Researcher: A tyrosine on a glycine-rich loop marks this site on the target, a GLPGLI family protein from Chryseobacterium.

The target sequence is: MKKITFLFSLLCFVFVFSQKQFQYKENHFPVKYVLKNSTDTIKTRVQNIGIFTNKKFSAATYIKQVNMLDSLGNKNVISEFDIDYMEVTDPQNVIRKFTSSTSLHLAKNDFGLIEIIYHGKISWYRDYFYVGLVGYKMNKVDFLIDKKDGKLTNESGFFNPSIKNNLKEKLKDYPELLALIDKSKKDEDLIKVLELYNNK

The starting minibinder, of 73 residues, is: LKVKFRGVPEDDQEDDTEILLKHYELYLDTAAPGLSSAAKKEFAENFLREHVQGKGLTPEEAMQAFRAYVAAQ

In silico complex, binder last:
Amino acid sequence: MKKITFLFSLLCFVFVFSQKQFQYKENHFPVKYVLKNSTDTIKTRVQNIGIFTNKKFSAATYIKQVNMLDSLGNKNVISEFDIDYMEVTDPQNVIRKFTSSTSLHLAKNDFGLIEIIYHGKISWYRDYFYVGLVGYKMNKVDFLIDKKDGKLTNESGFFNPSIKNNLKEKLKDYPELLALIDKSKKDEDLIKVLELYNNK
Amino acid sequence: LKVKFRGVPEDDQEDDTEILLKHYELYLDTAAPGLSSAAKKEFAENFLREHVQGKGLTPEEAMQAFRAYVAAQ
Repeated sequence: MKKITFLFSLLCFVFVFSQKQFQYKENHFPVKYVLKNSTDTIKTRVQNIGIFTNKKFSAATYIKQVNMLDSLGNKNVISEFDIDYMEVTDPQNVIRKFTSSTSLHLAKNDFGLIEIIYHGKISWYRDYFYVGLVGYKMNKVDFLIDKKDGKLTNESGFFNPSIKNNLKEKLKDYPELLALIDKSKKDEDLIKVLELYNNK
Repeated sequence: LKVKFRGVPEDDQEDDTEILLKHYELYLDTAAPGLSSAAKKEFAENFLREHVQGKGLTPEEAMQAFRAYVAAQ
């Protein structure tokens, strides 16, 4: 009788444990983040706020607030402005990295998270914003920051030259790099230029 | 809110509803910048309840309807 009661209790424990098992969905991306008031790295998943049917990570995910998911599937809504650093792994296993704009001295006001495209002697950051009149489309502004003094030296956007033109001005003394910039057609090409410069 | 979007698996209905609501609020940041955050959220939830819930729309149709509705205000 006591052994039967123990076995029944063990079976009930396993059954209850199995019923509490939450499963993440395909739009729940692995994330690690650090809050501004902490040094702890929190590892969980984030609900991607993408375009329907499109599984790519969207910056809409973190604009204003971020829906973090605990291991039970409970949503913890965190202000974008409370996050110091965030890494998201996309469905193609590419890690995208974000830092608080306050660490970059880009403006007096905190405008939230900014993507780190490249970090080196010249760093490349990207800010995304929603263009409401064009539906789901996100616009972007690119920033180049010289590590030497930490100042923003160039930016791209409505009133600024393109990222390619900004980079050519910074690298004007390196004709081999200028040629590579001129031939570039995608972000990865410009990242390679920044890598080559970083090794000089 | 229990919205039954056409073309969305049952397991994804709640998530797609939350995704749509965030897109509504982000749209209002541009289209109605004078509204408070609470007012934008309430406006978006009311529209979803009154004009989308139970109508058999796709999420894209629900977004297009929202843009048209806001433009008419």

Modeller: All structures and binding outcomes here come from computational prediction, not measurement. Each step is compared with the parent, the best design so far.

Researcher: Binder R67, in helix 3, only grazes target G132 and G135. Gain, loss or no change from R67I?

Modeller: A large predicted gain, so R67I enters the parent. Isoleucine rests against target Y136, which also gains a hydrogen bond from binder H23 and packing from binder L26. A compact, beta-branched hydrophobe probably helps seat that ring.

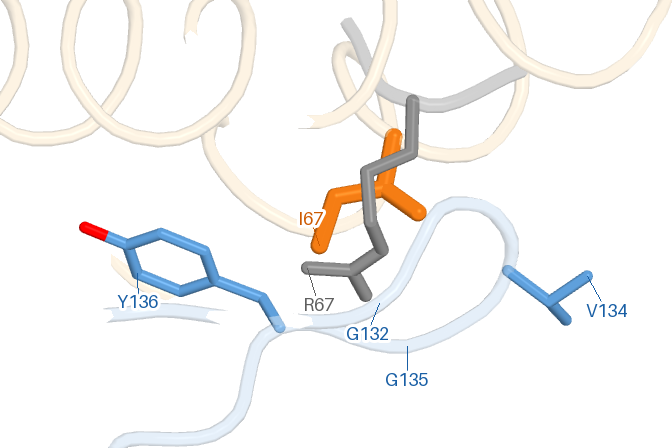
R67I beside target G132, G135 and Y136, with the old side chain gray, the new one orange and target residues blue. Dashes in these pictures mark polar contacts in a single prediction; some don't hold up in repeat predictions, and the text doesn't count them.

Researcher: In binder helix 1, D12 forms a salt bridge with target K25, and L20 lies against target F52. How does D12P with L20H change affinity?

Modeller: It probably lowers it sharply: no reliable binding pose is predicted, and the parent stays. Proline removes a charge and may distort the helix, while histidine makes a hydrophobic contact more polar. Either could be responsible.

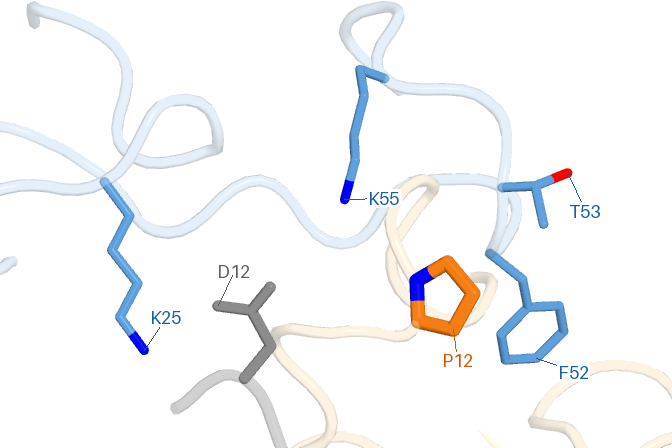
D12P overlaid on the parent's pose, with target K25, F52, T53 and K55.

Researcher: Binder S37, in helix 2, has no lasting target contact. In your view, is S37D a gain or a loss?

Modeller: Seemingly a gain in predicted binding, and it is carried forward. Aspartate forms a salt bridge with target K64. It may also offset repulsion between that lysine and binder K40.

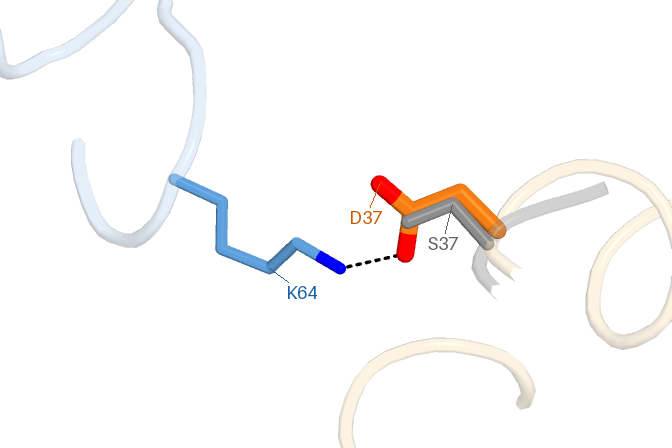
S37D with target K64.

Researcher: In binder helix 1, I19 touches target I49 and F52, and Y27 touches target Y136. Before I put I19A with Y27F on the order sheet, does the pair hurt binding?

Modeller: No, it is predicted to help, and both join the parent. A19 just brushes target I49, F27 sits against target G132 and Y136, and binder D16 gains a salt bridge to target K55. Less bulk and a less polar ring may let the helix settle differently, but neither replacement can be credited alone.

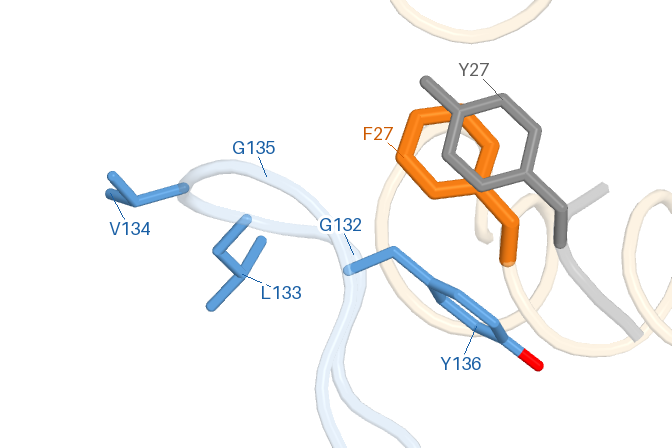
Y27F with the target loop from G132 to Y136.

Researcher: Binder A31, in helix 1, makes slight contact with target G132. Gain, loss or no change from A31H?

Modeller: A large predicted loss, so alanine stays. Histidine presses on that glycine, while target Y136 loses its hydrogen bond to binder H23 and its packing with binder L26. The extra bulk may displace the loop.

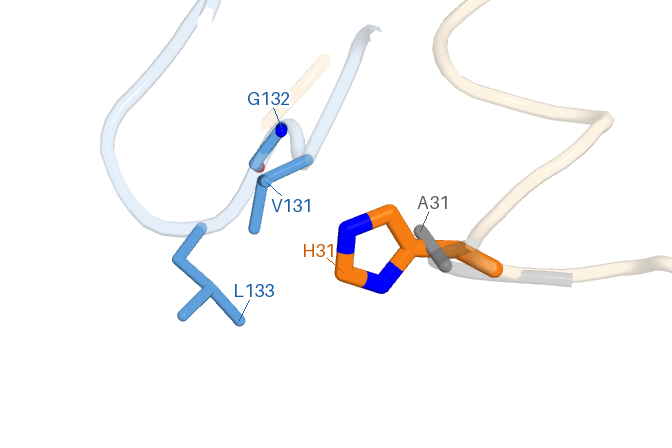
A31H with target V131, G132 and L133.

Researcher: Binder E18, in helix 1, hydrogen-bonds to target Q47 and pairs with target K75, while binder D37 pairs with target K64. How does E18D with D37G change affinity?

Modeller: It is predicted to lower it, so neither is kept. D18 retains both partners, but G37 loses the salt bridge. That points to the glycine, which may also loosen helix 2, though this step does not separate the replacements.

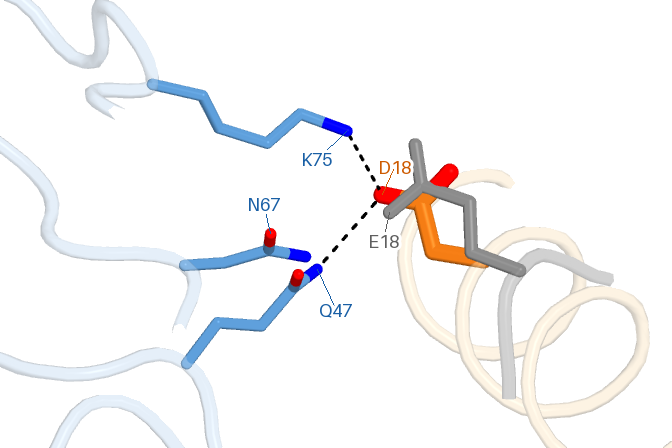
E18D with target Q47, N67 and K75.

Researcher: In the current parent, binder I67 only skims target G135 and Y136. Would you call I67L a gain or a loss?

Modeller: Seemingly a large loss, as modelled, and isoleucine stays. Leucine lies more firmly against both residues, but binder H23 trades its hydrogen bonds to target G50 and Y136 for others to target I49 and Y130. Shape apparently matters here beyond hydrophobicity.

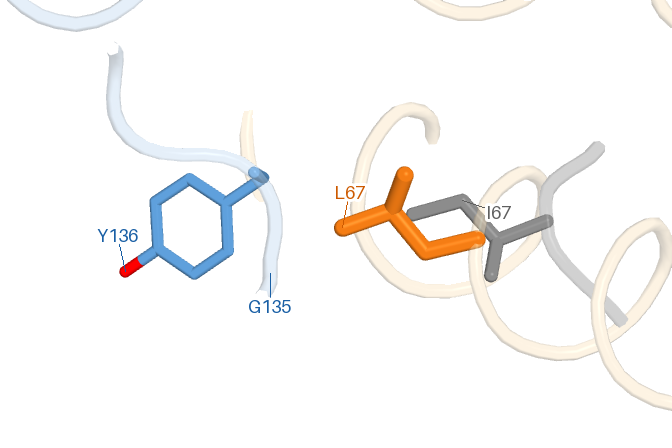
I67L with target G135 and Y136.

Researcher: Binder F27 rests on target G132 and Y136. Before I order F27Q, does it hurt binding?

Modeller: Yes, predicted binding suffers badly, and the parent stands. Glutamine contacts target G135 and hydrogen-bonds to its backbone, but the ring's contacts disappear, as does the bond from binder H23 to target Y136. A polar contact seems a poor substitute for aromatic packing.

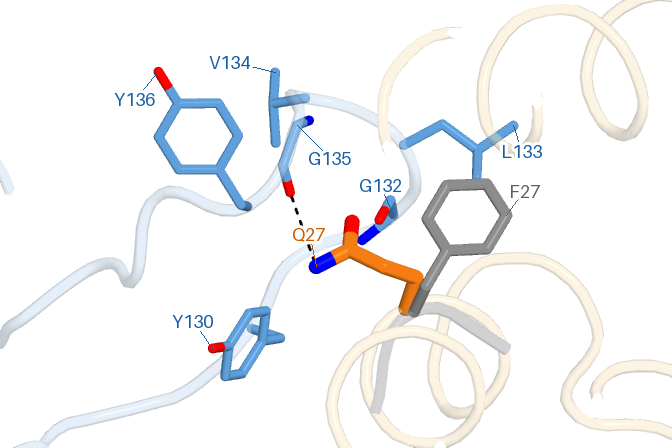
F27Q with target Y130 and the loop from G132 to Y136.

Researcher: Histidine would put a different ring where binder F27 meets target G132 and Y136. Gain, loss or no change from F27H?

Modeller: A large computed loss, so it is dropped. Histidine touches target G132 and bonds to its backbone, but gives up target Y136. Binder H23 also loses its bonds to target G50 and Y136. This ring is probably too small or too polar.

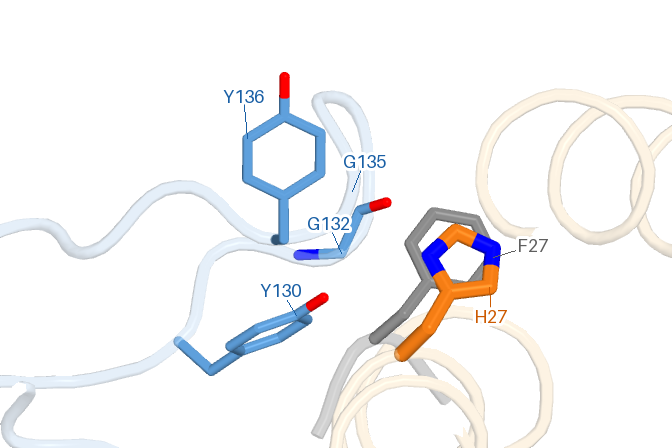
F27H with target Y130, G132, G135 and Y136.

Researcher: How does F27I, an aliphatic replacement at that same contact with target G132 and Y136, change affinity?

Modeller: It is expected to lower it greatly, so phenylalanine remains. Isoleucine leans on target Y130 instead, and binder H23 shifts its backbone partner from target G50 to I49. The loop appears to favor a broad, flat hydrophobic face, which can lie close against glycine.

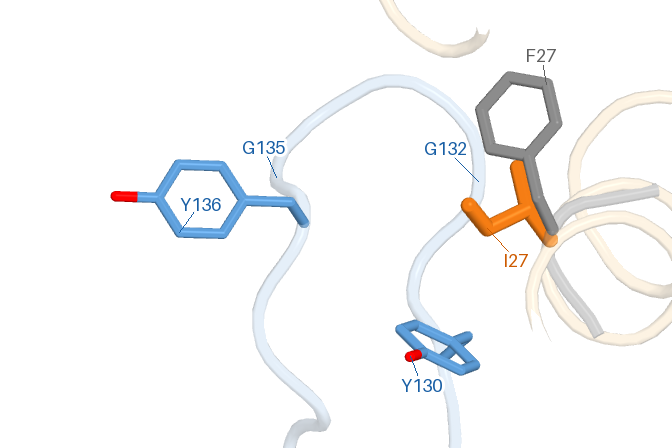
F27I with target Y130, G132, G135 and Y136.

Researcher: Binder K22, in helix 1, lies along target I49 and hydrogen-bonds to the target backbone at A60, I63 and Q65. Is K22R a gain or a loss, in your view?

Modeller: Seemingly a large loss in predicted binding, and lysine stays. Arginine touches target I49 and Q65 but keeps only the backbone bond to I63. Lysine's compact ammonium group probably fits a cluster of carbonyls that the flat guanidinium cannot match.

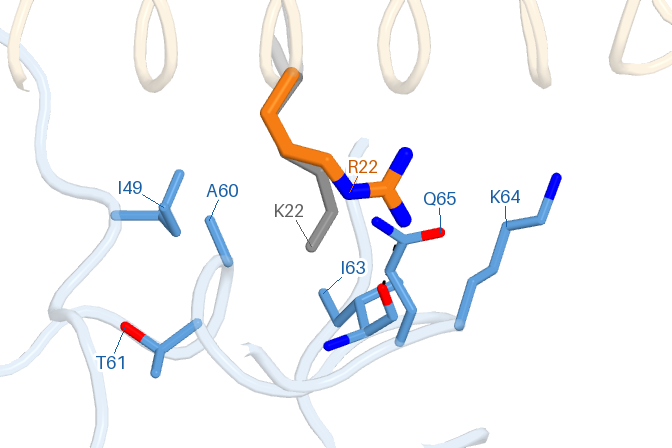
K22R with target I49, A60, T61, I63, K64 and Q65.

Researcher: Binder T30, in helix 1, bonds to the backbone of target G132 and touches target L133. Before T30R goes on the order sheet, does it hurt binding?

Modeller: Yes, modelled binding suffers severely, so threonine is retained. The variant has no dependable pose from which to read contacts. A long, charged side chain may simply not fit so near the loop.

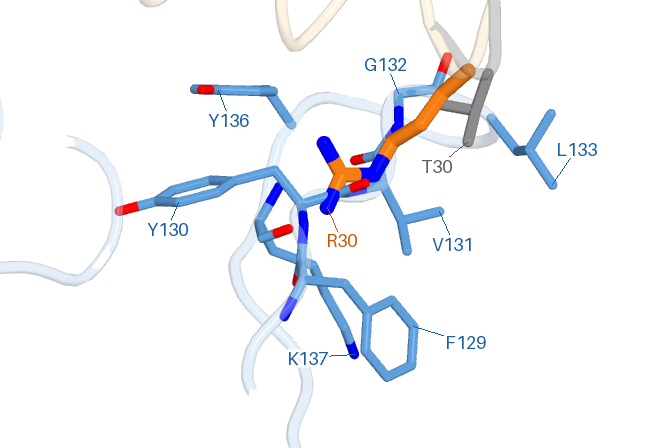
T30R overlaid on the parent's pose, with target residues including Y130, G132, L133 and Y136.

Researcher: Binder D11, in helix 1, hydrogen-bonds through its own backbone to target K25. Gain, loss or no change from D11E?

Modeller: Essentially no predicted change, and the parent keeps D11. Glutamate makes the same bond, presumably because a backbone contact depends little on side-chain length.

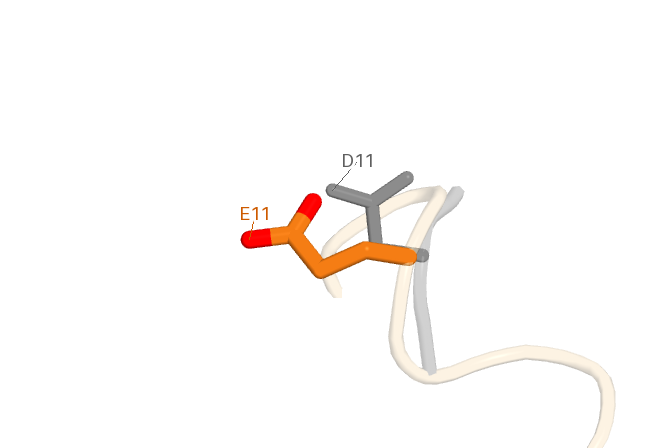
D11E, with no target residue near enough to be drawn.

Researcher: Binder E60, in helix 3, sits against target F52. How does E60A change affinity?

Modeller: The prediction leaves it about unchanged, so E60 stays. Alanine still touches that ring, suggesting that the contact does not need the carboxylate.

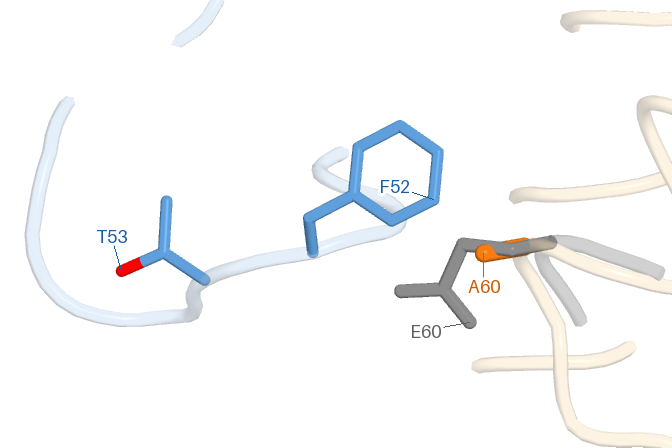
E60A with target F52 and T53.

Researcher: Binder D29, in helix 1, forms a salt bridge with target K64. Do you see D29Y as a gain or a loss?

Modeller: Seemingly a large loss, as computed, and it is not kept. Tyrosine lies against the lysine and hydrogen-bonds to it, but the charge pairing is gone. Target Y136 also loses its bond to binder H23 and its packing with binder L26, so both the missing charge and the added bulk may matter.

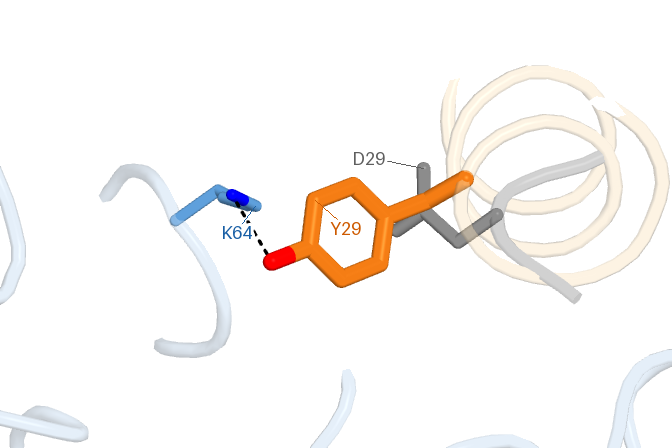
D29Y with target K64.

Researcher: Which design ranks best overall?

Modeller: The one carrying I19A, Y27F, S37D and R67I. It is predicted to bind far better than the start, with a confidently modelled interface.

Its sequence is: LKVKFRGVPEDDQEDDTEALLKHYELFLDTAAPGLSDAAKKEFAENFLREHVQGKGLTPEEAMQAFIAYVAAQ

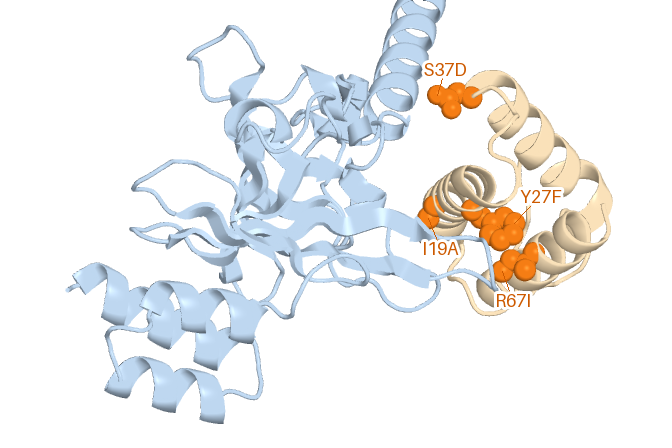
The whole final complex, with the target pale blue, the binder pale orange and side chains that differ from the start as orange spheres.

Researcher: What does this target want from a binder?

Modeller: The predictions favor an interface carried by binder helix 1, with closely fitted packing around target Y136. On the binder, that means phenylalanine at 27, supported from helix 3 by isoleucine at 67. Binder H23, L26 and M63 also meet that tyrosine. They are never replaced here, but many poor variants lose hydrogen bonds made by H23. Binder position 22 favors lysine for reaching the target backbone, and positions 30 and 31 favor small residues, threonine and alanine, beside the loop.

Around this core, the predictions favor acids facing the target's lysines, especially binder D29 and D37 at target K64, with binder D15, D16 and E18 pairing with target K25, K55 and K75. Binder positions 11 and 60 tolerate the replacements tried, and alanine is acceptable at 19, at least alongside F27.

They disfavor bulky replacements at binder positions 29 to 31, glutamine, histidine or isoleucine at 27, and the pairs D12P with L20H and E18D with D37G. Even K22R and I67L carry large predicted costs, so at those positions a side chain needs a matching shape as well as matching chemistry.